Client: A phenylalanine on one of the target's strands lies at the heart of this site. How does the starting binder meet it?

The target is a DUF35 domain-containing protein: MSKASEIVRVTGIPFTAAYAWSVGIPMEKFIQALAKKKLLASKCPGCGYTYTPPRNRCGKCSARIEDKDMVELSGKGTLLSYTAAHVELDGAGNWKDLAGPKLIGAIQLEGADSTVFMPLDKVEEKALKAGMKVEVVWNDTTKGELADLKAFKPVKGN

The starting design is a 65-residue minibinder: GSFKKEMKKLLRIFYKFLREKGASEEELQFLANIFLFFYSKSKDDDSSAFEFFIEEAIDFVRQFQ

Structure prediction before any mutation:
């Protein structure tokens, strides 16, 4: 089976009504905490698996996760992997080619089990290594927006 | 190539679906970063990059169920 045939088969499977997307209170709390330069996660009361951004349902054991199960993260993490992106997306999923690369990292934050995918800053690609310690870069003024969380950068002494 | 064309089509369909279900601009920005990571990380197997993106996107969407 060719790669094109494989891709078409996967793309022909619609996302079902069983996945109902709702405006999540956990995401709102996550964004509001950014105004105070705080990163929230949710810790499953059933199995302990910890998500950032926070969730109201555990993907491991299906337990409900409530506001009392929210925890704050330090803002430090480990760079699991990285890449240079030469495209970006607008809010409708349309591509825009970039003249120069934008670095994106897969990061596991301290205290969380899930992975976030965020821009990397203050580092050139050749200096990146999987396993590096990274820390959050905030905008100087935060407004309670996702953009408050600007990027991650390597910590000194890697 | 045809993989890139198919990915562009799928992204627009997926984003339209998520907006119809109430996804916010912030939620879609997180999905954009997931896509950009896996698409850009793919070097020799574009179908694997798409499979990883779909798995991460489904997992991300489930946080709002």
């Amino acid at each position: 089976m060719s790669k094109a045939s494989e891709i078409v088969r996967v793309t022909g499977i619609p996302f079902t009504a069983a996945y109902a997307w709702s405006v999540g209170i956990p995401m709102e709390k996550f964004i509001q905490a950014l105004a105070k330069k705080k990163l929230l996660a949710s810790k499953c009361p059933g199995c302990g698996y910890t998500y950032t951004p926070p969730r109201n349902r555990c993907g491991k054991c299906s337990a409900r996760i409530e506001d009392k199960d929210m925890v704050e993260l330090s803002g430090k993490g480990t760079l699991l992997s990285y890449t240079a992106a030469h495209v970006e997306l607008d809010g409708a999923g349309n591509w825009k080619d970039l003249a120069g690369p934008k670095l994106i990292g897969a990061i596991q934050l301290e205290g969380a089990d899930s992975t976030v995918f965020m821009p990397l800053d203050k580092v050139e690609e050749k200096a990146l290594k999987a396993g590096m310690k990274v820390e959050v870069v905030w905008n100087d003024t935060t407004k309670g927006e996702l953009a408050d969380l600007k990027a991650f950068k390597p910590v000194k002494g890697n | 190539g045809s993989f890139k064309k198919e990915m562009k089509k799928l992204l627009r369909i997926f984003y339209k679906f998520l907006r119809e279900k109430g996804a916010s601009e912030e939620e879609l920005q997180f999905l954009a970063n997931i896509f950009l990571f896996f698409y850009s990380k793919s070097k020799d197997d574009d179908s694997s990059a798409f499979e990883f993106f779909i798995e991460e996107a489904i997992d991300f969407v489930r946080q709002f169920q």

Consultant: That is the target's Phe117, and the second of the binder's three helices lies across it. The first helix reaches the target's Leu89 and Trp95, and the third reaches its Trp21 and Arg55. Every structure and outcome here is a computational prediction, with no assay behind it.

Client: The first candidate makes the binder substitutions Lys4Arg/Leu10Ala/Ala32Gln/Asn33Leu. What happens?

Consultant: By the model, it is about as likely to bind as the start, which remains the running best. In helix 2, Gln32 keeps alanine's contact with the target's Leu89 and adds a hydrogen bond to the Asp90 backbone. Leu33 gives up asparagine's hydrogen bond to the target's Phe117 backbone while gaining contact with Pro119. Positions 4 and 10 have no lasting target contact before or after. Gains and losses may cancel.

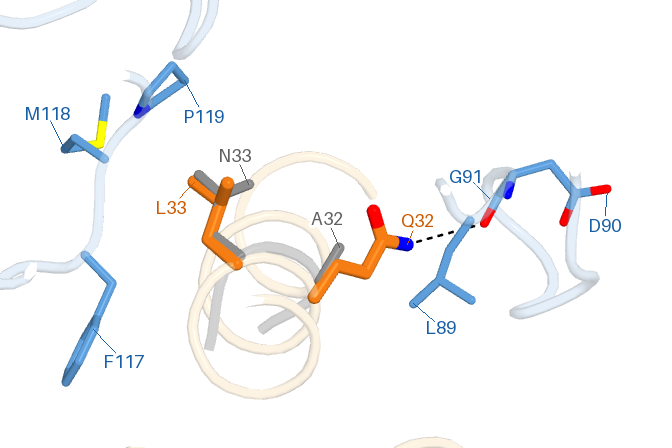
Asn33Leu and Ala32Gln near the target's Leu89, Asp90, Phe117 and Pro119, with old side chains gray, new ones orange and target residues blue. Throughout, dashed lines are the polar contacts of just the one model drawn; a bond that most other predictions lack is treated as absent in the text.

Client: What about Tyr15Phe, in helix 1?

Consultant: Predicted binding is essentially unchanged, so the start stays. Without its hydroxyl, the ring still rests on the target's Gly91 and Gly93, though it leaves Ala92. The hydroxyl seems dispensable here.

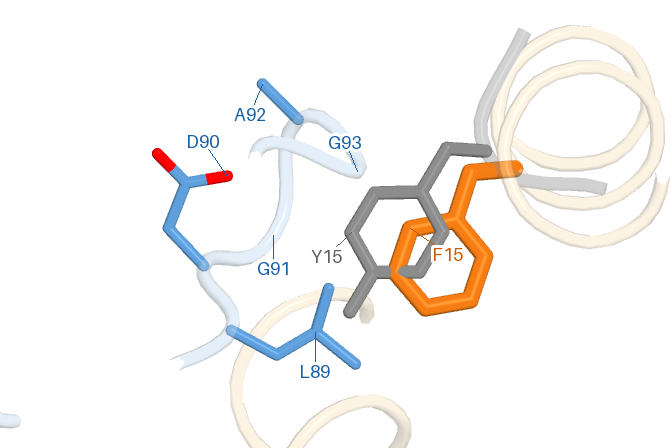
Tyr15Phe beside the target's Gly91, Ala92 and Gly93.

Client: And Phe60Tyr, in helix 3?

Consultant: This candidate is more likely to bind, by the model, and becomes the running best. The ring moves from the target's Trp21 to Met27, while the binder's Ile58 picks up the target's Thr11. No hydrogen bond to the target appears for the hydroxyl, so the benefit may lie in how the helix settles.

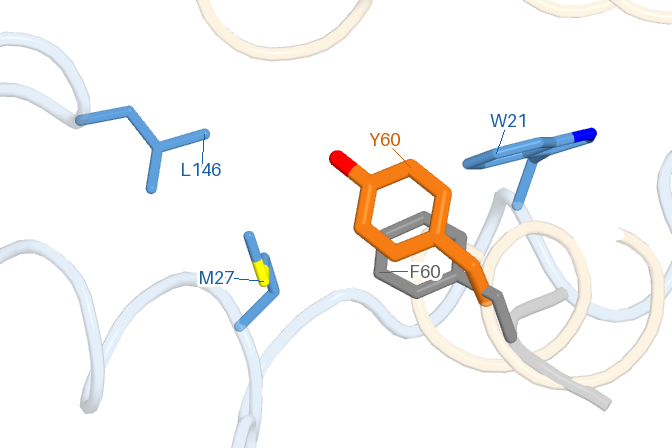
Phe60Tyr with the target's Trp21, Met27 and Leu146.

Client: How does Glu26Asp fare on top of that?

Consultant: The model makes it more likely to bind, and it is carried forward. Both acids, early in helix 2, touch the target's Leu146 and Ala147, and both sit near the like-charged Glu145. The shorter aspartate adds a hydrogen bond to the Ala147 backbone, which plausibly explains the gain.

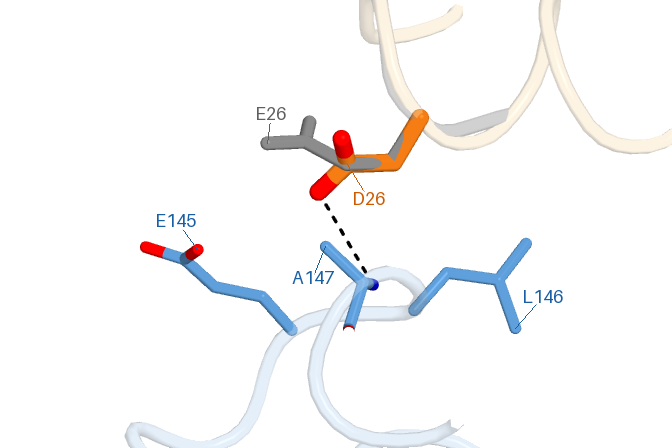
Glu26Asp against the target's Glu145, Leu146 and Ala147.

Client: What comes of Lys9Met/Tyr15Leu/Phe17Tyr/Glu25Asp?

Consultant: Binding becomes much less likely in the model, and the set is dropped. Leu15 trades the target's Gly91 and Ala92 for Leu89. Tyr17 leaves the target's Ile13 and Pro14 to touch Phe15 and hydrogen-bond to its backbone. Positions 9 and 25 lose their faint contacts. The binder's Glu6 also loses its hydrogen bonds to the target's N-terminal helix. Helix 1 may be seated less well, but no single substitution can be blamed.

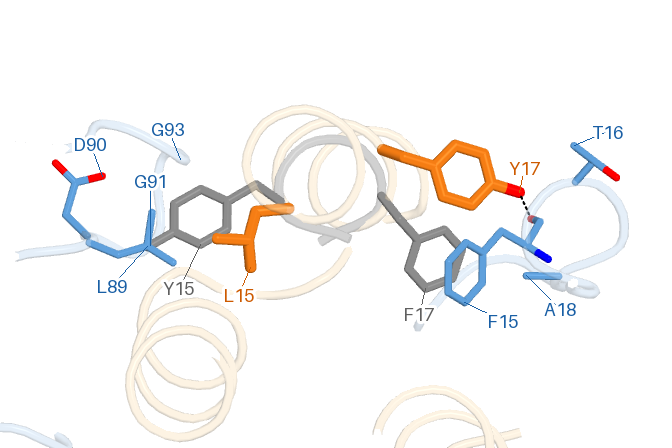
Tyr15Leu and Phe17Tyr with the target's Phe15, Leu89, Gly91 and Gly93.

Client: What does Phe30Tyr do?

Consultant: It leaves the design less likely to bind, by the model, and is not kept. This helix 2 ring keeps the target's Pro53, Met118 and Leu146, adding Met27 and a hydrogen bond to the Phe117 backbone. However, the binder shifts, and its Phe3 and Glu6 let go of the target's Lys3. In this setting, the local gain may cost contacts farther away.

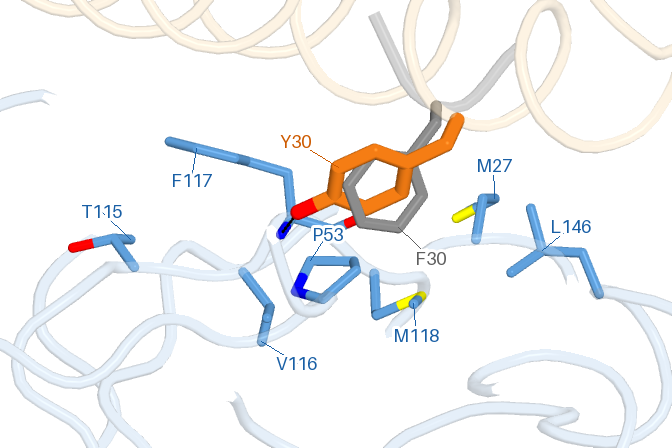
Phe30Tyr among the target's Met27, Pro53, Phe117, Met118 and Leu146.

Client: And Asn33Leu by itself?

Consultant: The model finds it far less likely to bind, so asparagine stays. Leucine turns glancing contacts with the target's Phe117, Met118 and Pro119 into firm packing, but the binder moves and helix 1 loses contacts with the target's Lys3. Leucine cannot hydrogen-bond through its side chain, yet the first candidate tolerates it, so the penalty apparently depends on the surrounding sequence.

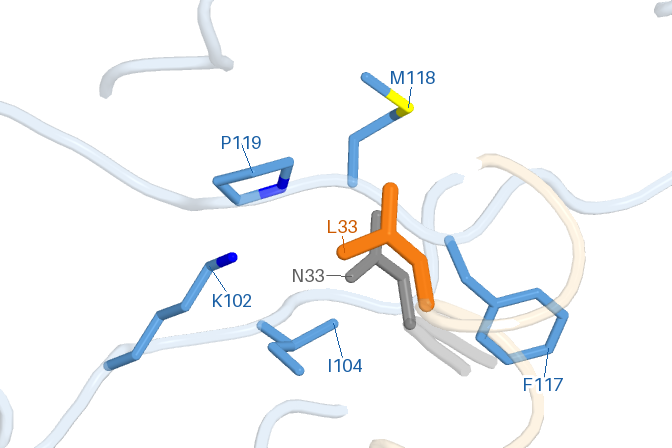
Asn33Leu beside the target's Phe117, Met118 and Pro119.

Client: How about Leu28Ala/Phe50Glu/Ile54Leu/Phe64Ile?

Consultant: That combination is much less likely to bind, by the model, and is set aside. In helix 3, Glu50 loses phenylalanine's contact with the target's Lys3, Leu54 loses Ile7, and Ile64 only brushes Val23, where the ring had packed. Ala28 loses a faint touch on the target's Gly91, and the pose changes. Thinner hydrophobic packing is a plausible cause, though the individual effects cannot be separated.

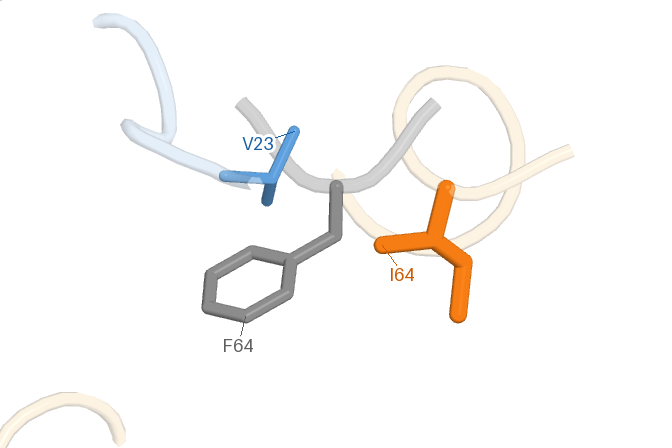
Phe64Ile next to the target's Val23.

Client: What is the effect of Leu10Ala alone?

Consultant: Predicted binding becomes less likely, so leucine is retained. In the running best it rests on the target's Ala4 and Ile7, whereas alanine hardly reaches Ile7, and the binder's nearby Glu6 loses its backbone partners. Leu10 has no lasting target contact in the starting design, which may be why the first candidate can spare it.

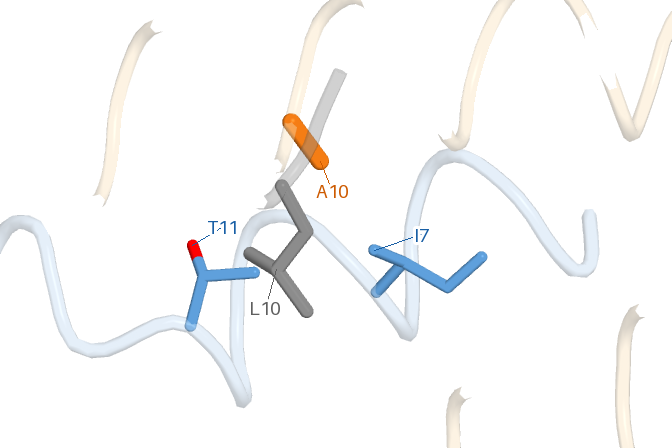
Leu10Ala near the target's Ile7 and Thr11, with the old binder laid onto the new pose.

Client: And Glu25Phe, near the beginning of helix 2?

Consultant: By the model, this one is less likely to bind, and it is dropped. The ring packs against the target's Gly91, which glutamate only grazes. Elsewhere, the binder's Ile13 leaves the target's Val8 and its Phe35 leaves Leu89, while other contacts form. These exchanges do not clearly explain the loss.

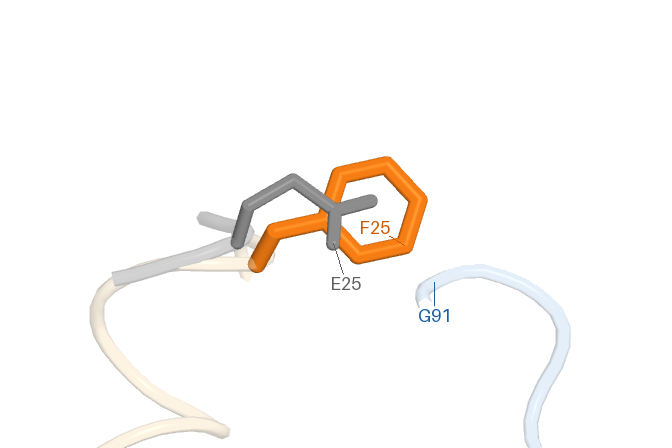
Glu25Phe beside the target's Gly91.

Client: What about Leu11Met, in helix 1?

Consultant: The modelled likelihood of binding hardly moves, and the running best stands. Both side chains lie against the target's Leu89, so one flexible hydrophobic residue seems to serve as well as the other.

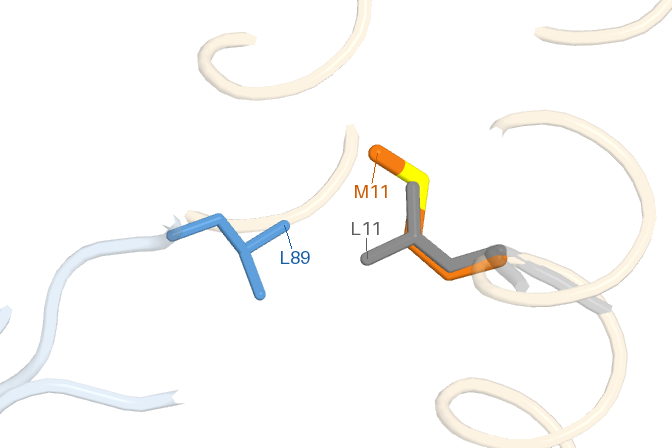
Leu11Met against the target's Leu89.

Client: How does Glu27Asn turn out?

Consultant: It is less likely to bind, by the model, and glutamate stays. This helix 2 glutamate skims the target's Val23, Ile31 and Leu146, while the shorter, neutral asparagine skims only Leu146. Helix 1 also loses contacts with the target's Lys3 and Ala4. Length or charge may help position the binder, but such light contacts leave the cause unclear.

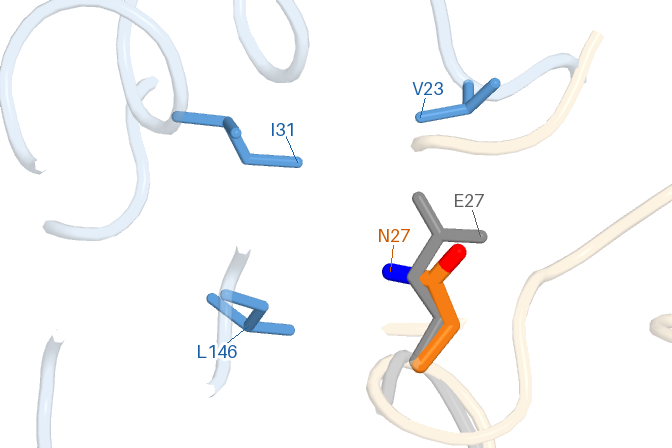
Glu27Asn with the target's Val23, Ile31 and Leu146.

Client: And Lys21Ala/Glu27Leu/Phe30Ile/Asp59Asn?

Consultant: The model rates this candidate less likely to bind, so none of it carries forward. Ala21 loses lysine's packing on the target's Trp21, and Leu27 finds no stable partner. Ile30 keeps the target's Leu146 and gains Met27, but loses Pro53 and Met118. Position 59 stays marginally near the target's Arg55, and the binder shifts. Lost packing may be responsible, with no one substitution singled out.

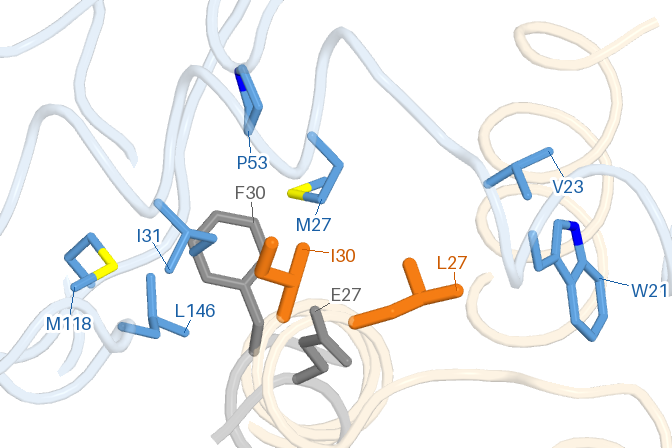
Phe30Ile and Glu27Leu near the target's Met27, Pro53, Met118 and Leu146.

Client: What happens with Leu11Phe/Arg12His/Phe30Tyr/Gln63Thr?

Consultant: Together they make binding more likely, by the model, and give a new running best. Phe11 spans the target's Leu89 and Trp95, where leucine reaches only Leu89. His12, like arginine, is peripheral. Tyr30 leaves the target's Pro53 but packs on Phe117 and hydrogen-bonds to its backbone. In helix 3, Thr63 replaces glutamine's loose contacts with packing on the target's Met27 and Pro53, plus a backbone-to-backbone hydrogen bond to Met27. Since Phe30Tyr alone is unfavorable, its value may depend on these companions, or they may outweigh its cost.

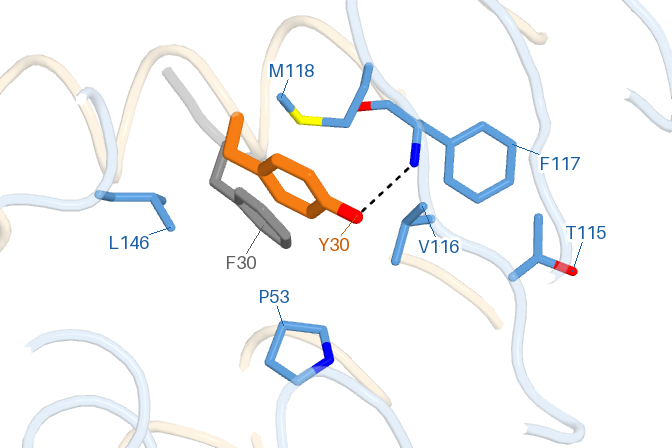
Phe30Tyr with the target's Pro53, Phe117, Met118 and Leu146.

Client: What does Lys8Arg do to that design?

Consultant: It is neither more nor less likely to bind to any clear degree, by the model, so lysine stays. Neither side chain at this helix 1 position holds a target contact in this design, and the positive charge is preserved.

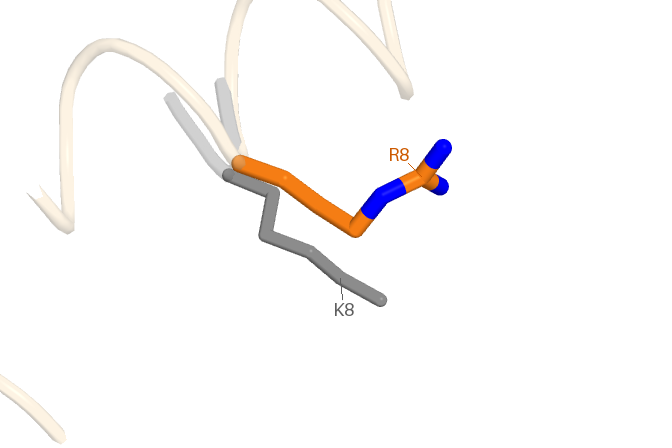
Lys8Arg, with no target residue near enough to be drawn.

Client: And Thr63Gln, restoring the original residue?

Consultant: The reversal is less likely to bind, by the model, so threonine is kept. Glutamine loses the Met27 hydrogen bond and the packing on the target's Met27 and Pro53, merely brushing nearby residues. This isolates a contribution from Thr63. Since that hydrogen bond joins backbones, the compact side chain probably helps by letting the helix end sit close.

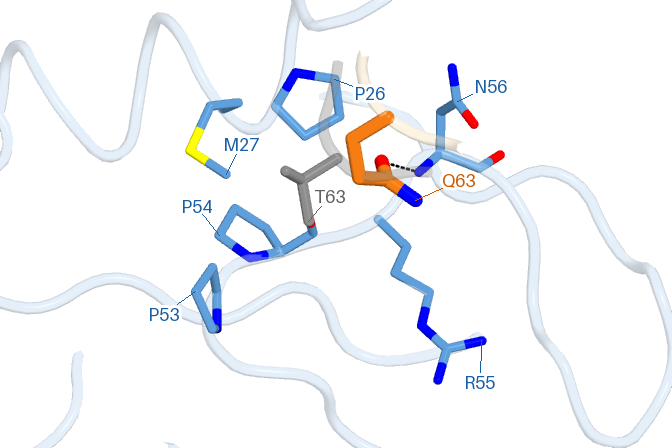
Thr63Gln near the target's Met27, Pro53, Pro54 and Arg55.

Client: How does Glu27Ala fare?

Consultant: Binding is less likely in the model, and the substitution is dropped. Glutamate now packs on the target's Leu146, which alanine scarcely reaches, and the binder's Glu6 loses contacts with the target's Ser2 and Lys3. As with asparagine, lost length or charge could be the reason.

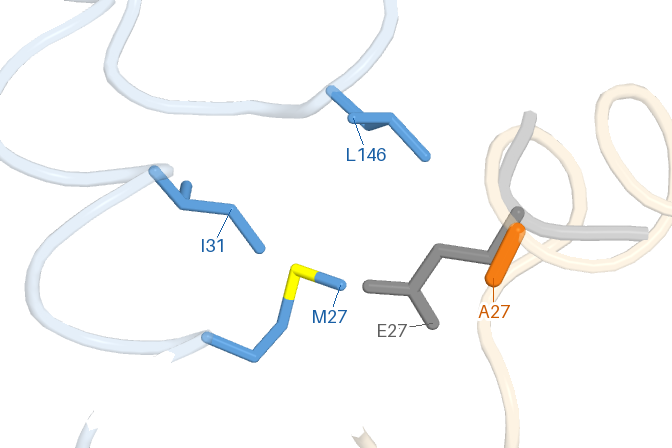
Glu27Ala beside the target's Met27, Ile31 and Leu146.

Client: Which design is best overall?

Consultant: The one carrying Leu11Phe/Arg12His/Glu26Asp/Phe30Tyr/Phe60Tyr/Gln63Thr. By the model it is far more likely to bind than the start, and its interface is predicted with confidence.

Its sequence is: GSFKKEMKKLFHIFYKFLREKGASEDELQYLANIFLFFYSKSKDDDSSAFEFFIEEAIDYVRTFQ

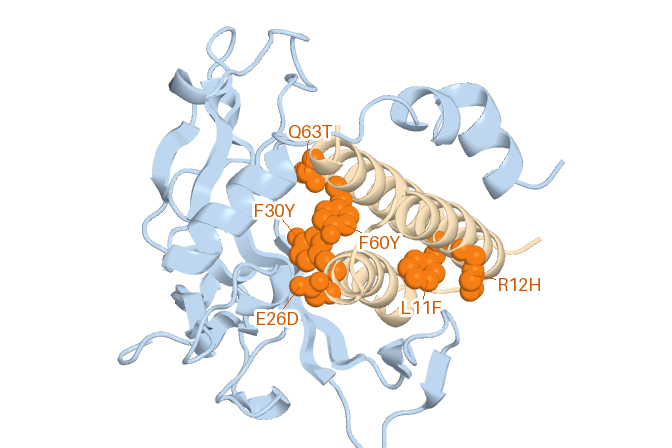
The whole final complex, with the target pale blue, the binder pale orange and side chains that differ from the start as orange spheres.

Client: So what does this target want from a binder?

Consultant: The predictions favor a hydrophobic helix 2 face over the target's Phe117, built from the binder's Ile34, Phe37 and Phe38, with Lys41 hydrogen-bonding to the target's Ser81 and Tyr82 backbone. Those positions are never varied, so their case rests on contacts alone. Nearby, the predictions favor backbone partners: Asn33 for the target's Phe117 and a short Asp26 for its Leu146 and Ala147. Position 27 does best as glutamate, and position 30 appears to suit an aromatic ring, with tyrosine favored only in combination.

On the flanks, they favor the binder's Leu10 against the target's Ala4 and Ile7, a hydrophobic residue at 11 against Leu89, and a ring at 15 over Gly93. In helix 3, Tyr60 and a compact Thr63 suit the target's Met27.

They argue against shortening Leu10 or Glu27, placing Leu33 or Phe25 on its own, and replacing helix 3's hydrophobic contacts wholesale. Several candidates gain a local contact yet are predicted to bind less well, often as helix 1 slips from the target's N-terminal helix, so each new contact is best judged by what happens across the whole interface.